# Fitting a nanobody to the helix and strand edge of TusA

The target, a TusA family sulfurtransferase from Glaesserella sp., poses a mixed chemical problem. A helix presents greasy leucine and methionine side chains beside a positively charged lysine and arginine, while a neighbouring strand exposes its polar backbone. The binder, a 123-residue nanobody, must accommodate all three kinds of surface.

Everything said here about structures and binding comes from computed predictions, not measurements. Residues are numbered sequentially along each chain, without an antibody numbering scheme.

Target sequence: MEYQLDLSDYRCPLPVLMTKRALHSLMPGERLSVIVRHDVSLNDFALLCEKIGARLLQSECLNNGKWTLQFELQAVSSD

Starting nanobody: QVQLQESGGGLVQAGGSLRLSCTASGRTSGIFYMGWFRQAPGKDREFVAAIDLGDGSTDNAGSVKGRFTISRDNAKNTVYLQMNSLKPEDTAVYYCAAISLIMRGRITPEIYWGQGTQVTVSS

Backbone model:
Amino acid sequence: MEYQLDLSDYRCPLPVLMTKRALHSLMPGERLSVIVRHDVSLNDFALLCEKIGARLLQSECLNNGKWTLQFELQAVSSD
Amino acid sequence: QVQLQESGGGLVQAGGSLRLSCTASGRTSGIFYMGWFRQAPGKDREFVAAIDLGDGSTDNAGSVKGRFTISRDNAKNTVYLQMNSLKPEDTAVYYCAAISLIMRGRITPEIYWGQGTQVTVSS
Repeated sequence: MEYQLDLSDYRCPLPVLMTKRALHSLMPGERLSVIVRHDVSLNDFALLCEKIGARLLQSECLNNGKWTLQFELQAVSSD
Repeated sequence: QVQLQESGGGLVQAGGSLRLSCTASGRTSGIFYMGWFRQAPGKDREFVAAIDLGDGSTDNAGSVKGRFTISRDNAKNTVYLQMNSLKPEDTAVYYCAAISLIMRGRITPEIYWGQGTQVTVSS
């Protein structure tokens, strides 16, 4: 399952915070595509992925200085 | 709808302290972040601090790190901003914000705003 989240109207730190919440709402293996402003810090998204167990699968520059970031929520070790 | 009521603003000398509070009422079940933004005359509204209502983690703007602390009252949809070591540059209208996401195929963010409370820091 892949979800879409357009955050191009928001400035730091809202894109990272909203992405965090969206990823927490997914099941392992589900994907999230996020549109952001070009001036976001990719490092902040990398740190987020480390903390919650997600992976940044790809980033792609769109027209008008926006980016699409694709995330996949990884399986969390559970019993 | 969500209503946000702020209090605690005022006039304070540089180096002083203020504590802002914000209480959310109405349809609050979808709110996952609450926090504060501020806007000085002639400038854009900027992020100050927020707290995750699920796990309690906090986020602060670099300009206020170490000086401002956001906290919450678990029993009341209320967040607090403790502002210490205030500087004239902190002078602004402070707005409480509550953030929710609508999860329906497409994820849609919603931000609710308070009316704002003036903080003035004199030198």

Initially, the nanobody's CDR1 lies against target L17, M18 and R21, and two CDR2 aspartates pair with target K20. Framework F37 and F47 cover target L14 and P13, respectively, and CDR3 stretches from the helix to the strand around target Q4. Every mutation is in the nanobody, and each candidate is compared with the parent sequence, the best design up to that point.

## S57→N + I111→F

S57 in CDR2 grazes target K20, and I111 in CDR3 rests on target Y10 and M18. The pair is computed to be neutral, so the parent sequence stays. N57 finds no steady partner, while F111 keeps both of isoleucine's, suggesting that this hydrophobic patch has room for a ring.

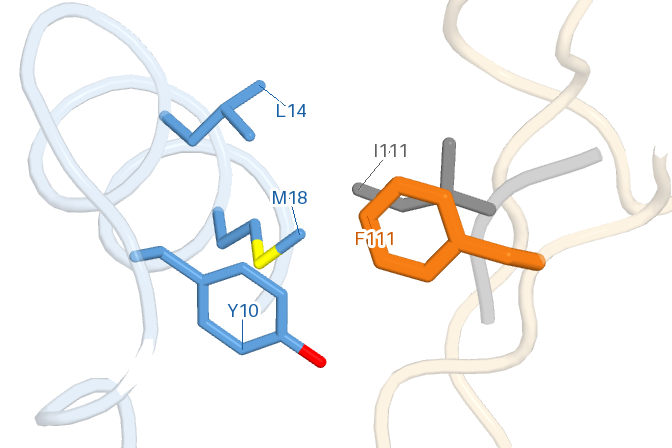
I111→F beside target Y10, L14 and M18, with the old side chain gray, the new one orange and target residues blue. These views use one predicted model apiece and draw its polar contacts as dashes; a bond that most other predictions lack is treated as absent in the text.

## D52→Y + I107→L

D52 in CDR2 forms a salt bridge with target K20. I107 in CDR3 lies against target Y3 and L5 and hydrogen-bonds to Q4, backbone to backbone. This candidate is computed to be unfavorable and is dropped. Y52 only brushes the helix, and binder D55 also loses its bridge to K20. L107 keeps the packing but not the hydrogen bond. Either mutation could be responsible.

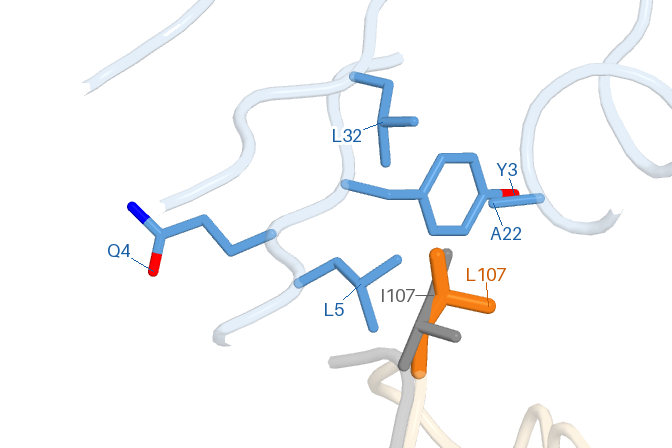
I107→L with target Y3, Q4, L5, A22 and L32.

## F32→D + P109→N

F32 in CDR1 contacts target M18 and R21, while P109 in CDR3 sits among target L5, Y10 and M18. The computed result is unfavorable, and the candidate is discarded. No reliable binding arrangement emerges, so contacts cannot be read. Putting two polar groups against largely nonpolar surface is a plausible cause.

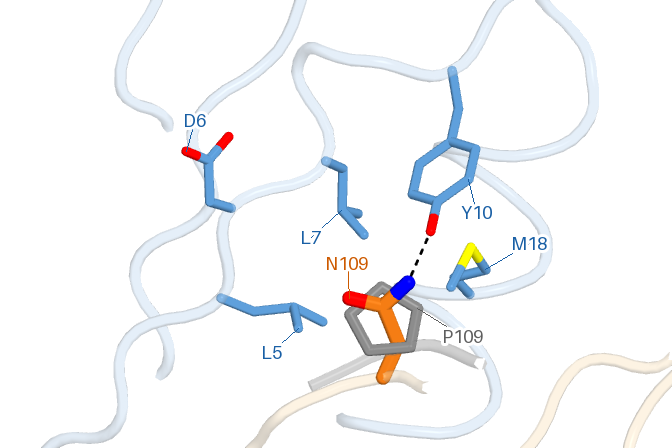
P109→N with target L5, D6, L7, Y10 and M18.

## R104→G

R104 in CDR3 has no lasting contact with the target. Removing its side chain is computed to be favorable, and this candidate becomes the parent sequence. G104 merely skims target Y3, but binder G105 gains a backbone hydrogen bond with Q4. Glycine's conformational freedom probably lets the loop settle along the strand edge.

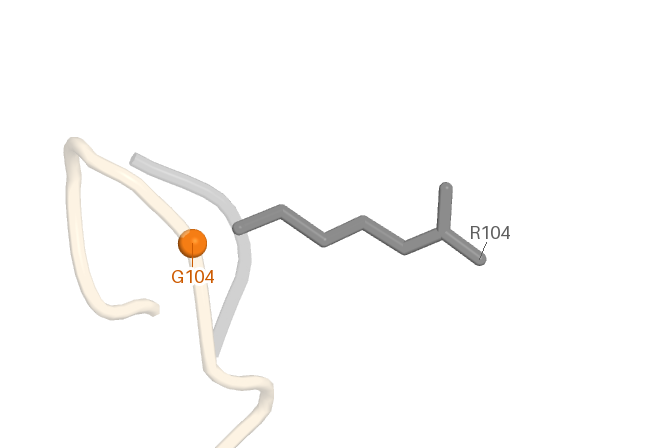
R104→G, with no target residue near enough to be drawn.

## S57→G

Serine 57 lightly touches target K20. Glycine is computed to make no real difference and is not kept. It has no steady contact, and binder P109 slips off target L7, but neither contact seems to contribute much here.

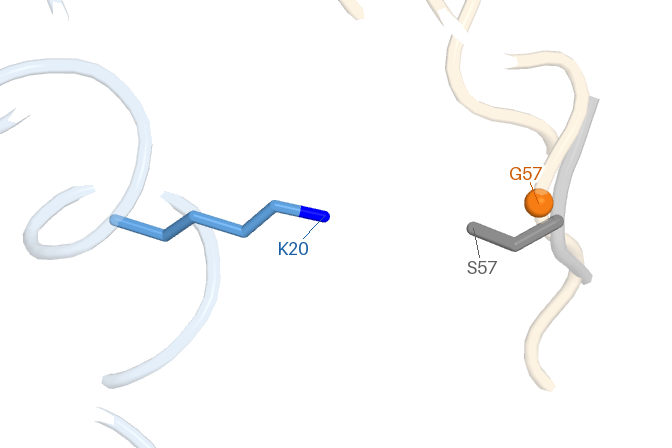
S57→G beside target K20.

## F32→Y + I107→T

F32 leans on target M18 and R21, and I107 on target Y3 and L5 while bonding to the Q4 backbone. Together the mutations are computed to be unfavorable, leaving the parent sequence in place. Y32 hydrogen-bonds to R21 but leaves M18, as do binder I99 and L101. T107 retains Q4 and L5 but loses Y3. New hydrogen bonds from binder Y33 and S57 apparently cannot repay the lost hydrophobic contact.

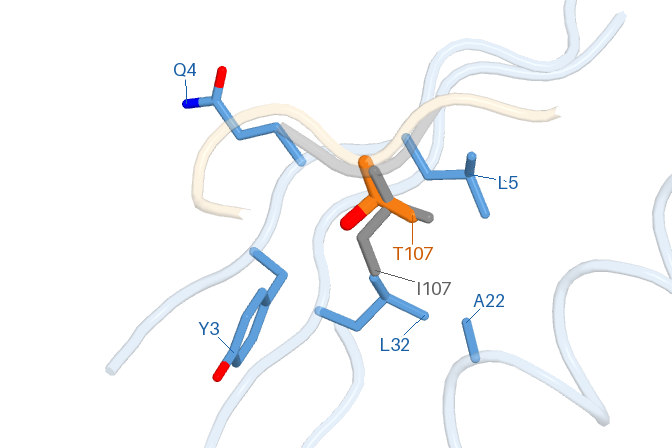
I107→T with target Y3, Q4, L5, A22 and L32.

## F32→Q + R106→L

Here the ring against target M18 and R21 is replaced along with CDR3's R106, which hydrogen-bonds to target Q4. The computed effect is negligible, and neither mutation is retained. Q32 touches only R21, and L106 rests against Q4. Binder Y33 gains a hydrogen bond to the target L17 backbone, and D52 a salt bridge to R21, so gains and losses may cancel.

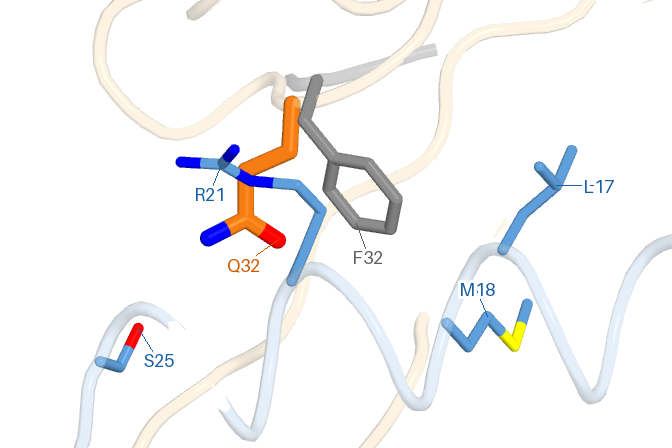
F32→Q with target L17, M18, R21 and S25.

## F32→Y + D52→W

In the parent sequence, F32 meets target M18 and R21, and D52 pairs with target K20. The two larger aromatics are computed to be unfavorable and are set aside. Y32 keeps only R21, while W52 spreads over target K20, R21 and H24. That broader contact is probably a poor exchange for a complementary charge, though the tyrosine may share the blame.

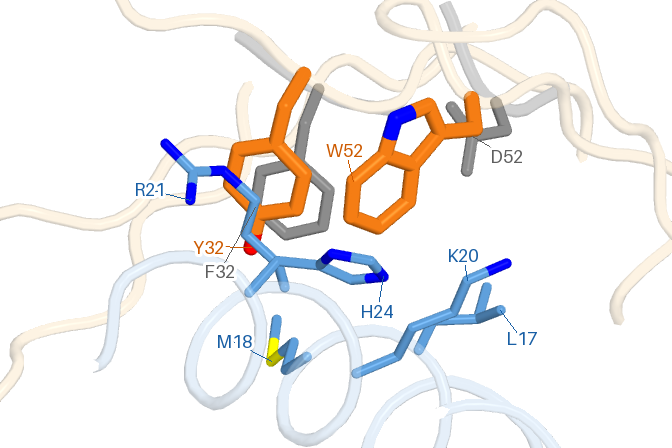
F32→Y + D52→W with target L17, M18, K20, R21 and H24.

## D59→F + P109→L

D59 in CDR2 just reaches target L17, whereas P109 nestles among target L5, L7, Y10 and M18. Computation finds this pair strongly unfavorable, and it goes no further. F59 settles onto L17, but L109 holds only M18, and both backbone hydrogen bonds to target Q4 disappear. Proline's rigid ring may be what positions CDR3, although two mutations leave that uncertain.

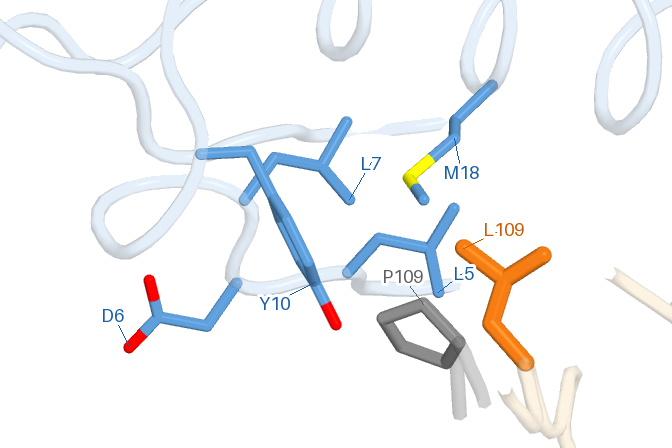
P109→L with target L5, D6, L7, Y10 and M18.

## F32→L

This time the phenylalanine touching target M18 and R21 changes alone. Leucine is computed to be favorable and enters the parent sequence. It gives up M18 but lies against R21 and hydrogen-bonds to it through its own backbone. Binder Y33 now touches R21 and bonds to the target L17 backbone, and D52 adds a salt bridge to R21.

A smaller side chain may let these neighbours close around the arginine. The glutamine candidate gained the same Y33 and D52 contacts without improving, so leucine's nonpolar character or the extra backbone bond may matter too.

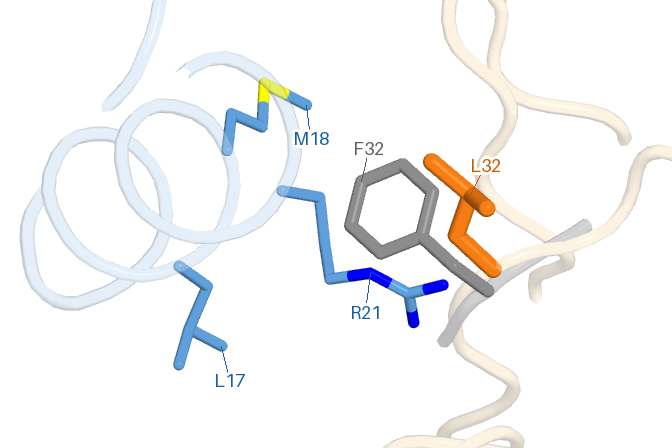
F32→L with target L17, M18 and R21.

## Y33→N + E110→R

Y33 in CDR1 lies across target L17 and R21 and hydrogen-bonds to the L17 backbone. E110 in CDR3 has no steady partner. The combination is computed to be strongly unfavorable and is rejected. N33 keeps only R21, binder L32 loses its hydrogen bond, and R110 remains unengaged. The lost contacts point toward position 33.

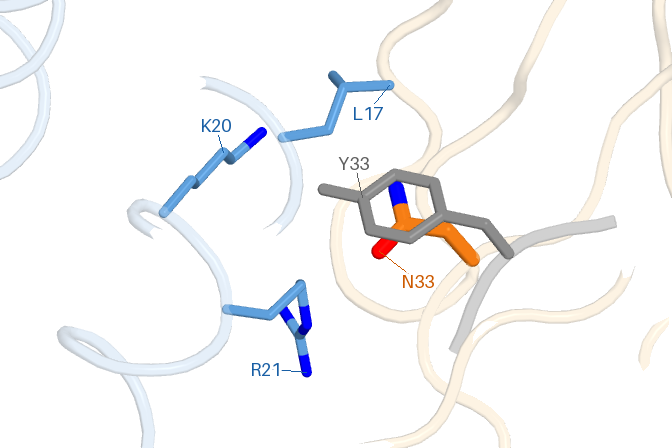
Y33→N with target L17, K20 and R21.

## Y33→N

The tyrosine spanning target L17 and R21 now changes by itself. Again the computed outcome is strongly unfavorable, and the parent sequence stands. The same contacts vanish, so this mutation suffices to explain the previous result. Asparagine can hydrogen-bond, but it probably lacks the reach and flat surface needed here.

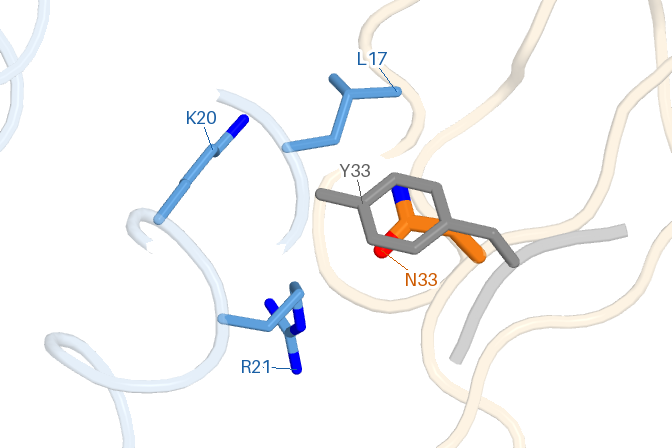
Y33→N alone, with target L17, K20 and R21.

## Y33→F + S57→T

Y33 hydrogen-bonds to the target L17 backbone, and in the current parent sequence S57 bonds to target K20. These conservative mutations are computed to be strongly unfavorable and are not adopted. F33 still covers L17 and R21 but has no hydroxyl to offer. T57 only grazes K20, and binder L32 loses its bond to R21. The ring alone appears insufficient, though threonine's share is not isolated.

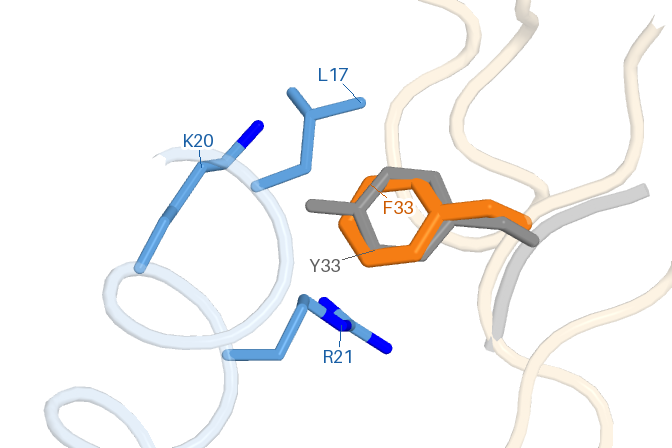
Y33→F with target L17, K20 and R21.

## Y33→N + G105→R

Y33, lying on target L17 and R21, is replaced together with CDR3's G105, whose backbone bonds to target Q4. The candidate is computed to be unfavorable and is passed over. N33 scarcely reaches its old partners, while R105 preserves the Q4 bond and adds contact with target M1. The penalty is milder than for Y33→N alone, hinting that the arginine compensates in part.

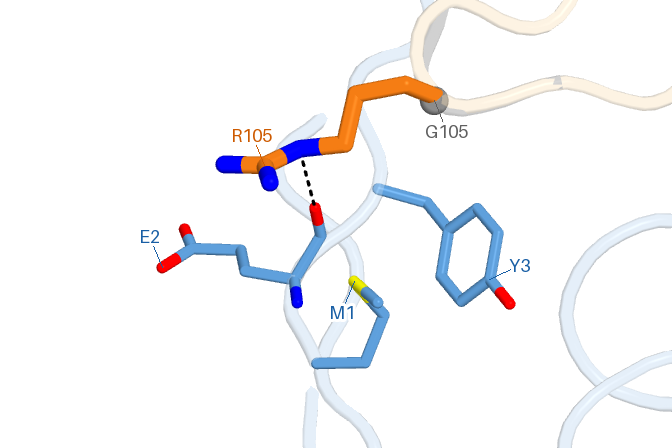
G105→R with target M1, E2 and Y3.

## P109→N

P109 currently touches target L5, Y10 and M18. Asparagine here is computed to be strongly unfavorable, so proline stays. N109 hydrogen-bonds to Y10 but loses L5. Binder I111 also leaves M18, and the hydrogen bonds from binder G105 and L32 disappear. Such widespread losses suggest that proline shapes the loop as well as filling a hydrophobic site.

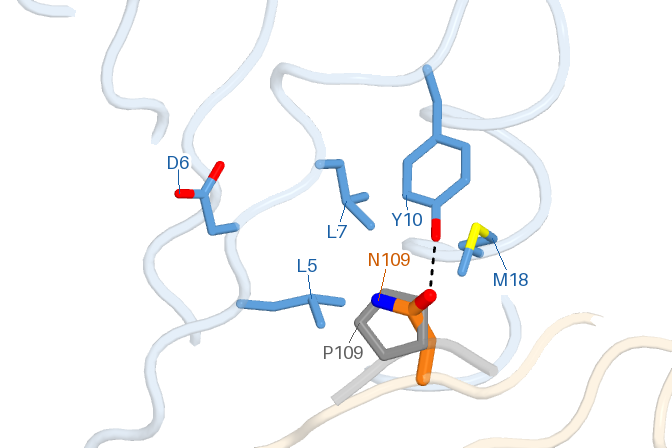
P109→N with target L5, D6, L7, Y10 and M18.

## L101→V

L101 in CDR3 spans target M18, R21 and A22. Shortening it by one carbon is computed to be strongly unfavorable, and leucine is kept. V101 reaches only M18, and binder L32 and G105 both lose their hydrogen bonds. Hydrophobicity is evidently not enough: leucine's length and shape probably seat the loop on the helix.

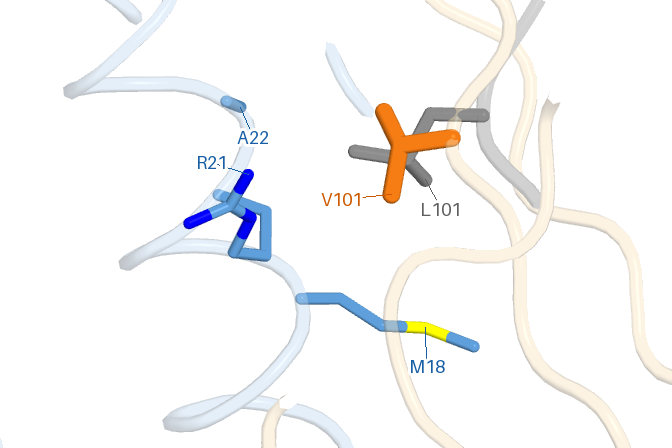
L101→V with target M18, R21 and A22.

## R106→Y

R106 now makes only glancing contact with target Q4. With tyrosine, the computed outcome is essentially unchanged, and the parent sequence remains. Y106 lies against Q4 without altering other contacts. Alongside the earlier leucine, this suggests a tolerant position.

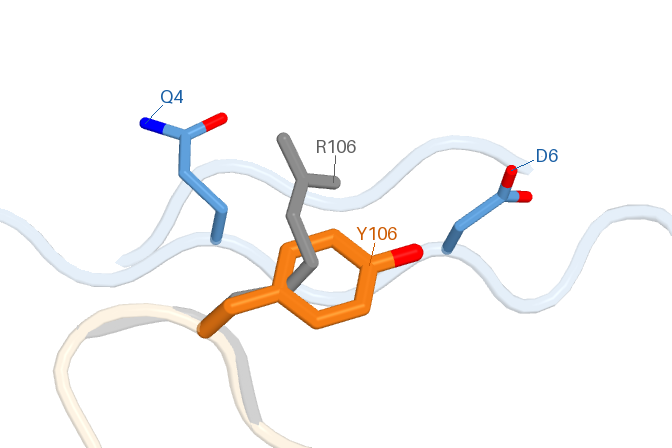
R106→Y with target Q4 and D6.

## D52→Y

D52 bridges both K20 and R21 of the target. On its own, tyrosine is computed to be unfavorable and is not carried forward. Y52 touches and hydrogen-bonds to R21, but both salt bridges go, along with the links from binder D55 and S57 to K20. The carboxylate appears to organize a polar network that a neutral ring cannot sustain.

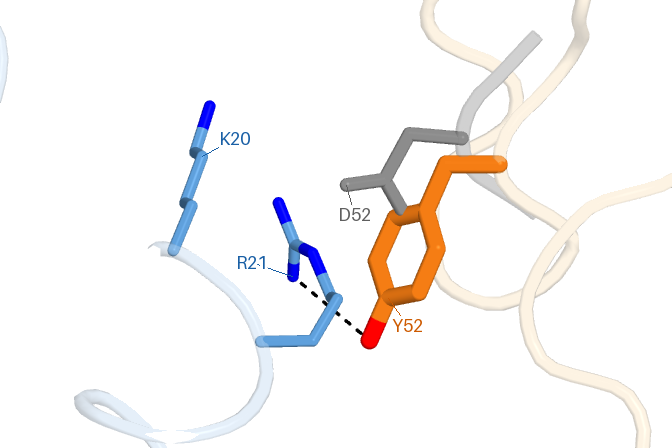
D52→Y with target K20 and R21.

## G105→R + E110→R

G105 bonds to the target Q4 backbone, and E110 has no stable contact. The two arginines are computed to be favorable, and both join the parent sequence. R105 keeps the Q4 bond and extends onto target M1, while R110 remains without a partner. The added contact is a plausible reason, but neither mutation is tested alone, and the contacts cannot explain any contribution from R110.

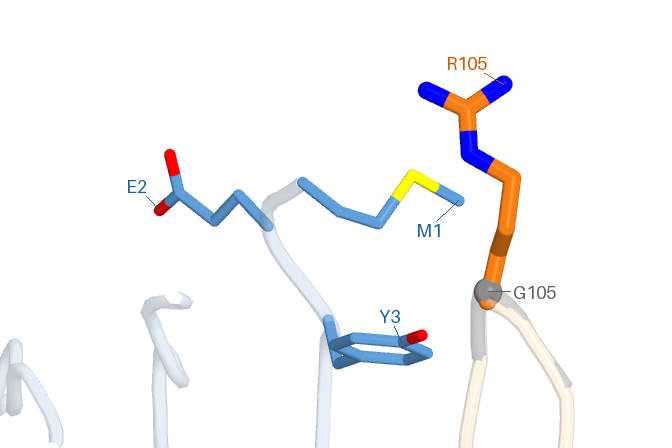
G105→R with target M1, E2 and Y3.

## The resulting design

The best design overall carries F32→L + R104→G + G105→R + E110→R. It is computed to be far more favorable than the starting nanobody, and its interface is predicted with confidence.

Final nanobody: QVQLQESGGGLVQAGGSLRLSCTASGRTSGILYMGWFRQAPGKDREFVAAIDLGDGSTDNAGSVKGRFTISRDNAKNTVYLQMNSLKPEDTAVYYCAAISLIMGRRITPRIYWGQGTQVTVSS

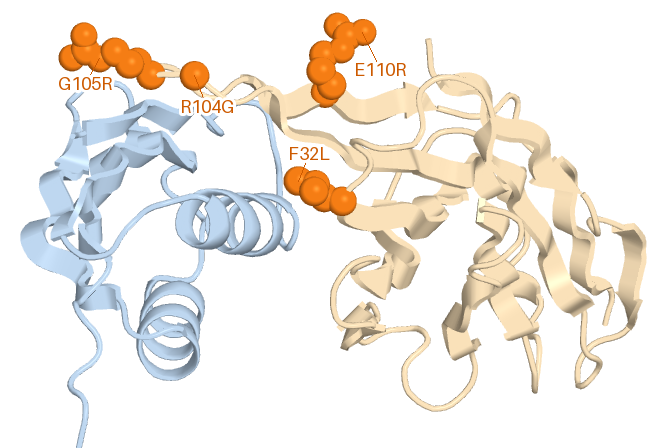
The final complex, with the target pale blue, the nanobody pale orange and the side chains that differ from the start as orange spheres.

## What this target wants

On the hydrophobic face, the predictions favor closely fitted nonpolar side chains: binder L101 across target M18, R21 and A22, and P109 among target L5, Y10 and M18. Binder I99 and I111 add cover for M18, and framework F37 and F47 hold target L14 and P13 without having been varied.

Around target K20 and R21, they favor negative charge from binder D52 and D55, leucine at 32, and tyrosine at 33, whose ring and hydroxyl both appear to count. Along the strand, they favor glycine at binder 104, backbone hydrogen bonds from R105 and I107 to target Q4, and R105 in combination with R110. Binder positions 106 and 111 seem to accept some variety.

The predictions argue against shortening L101, replacing P109 or Y33, and trading the charge of D52 for aromatic bulk. Here, a new hydrogen bond seldom makes up for disturbing the packing around it.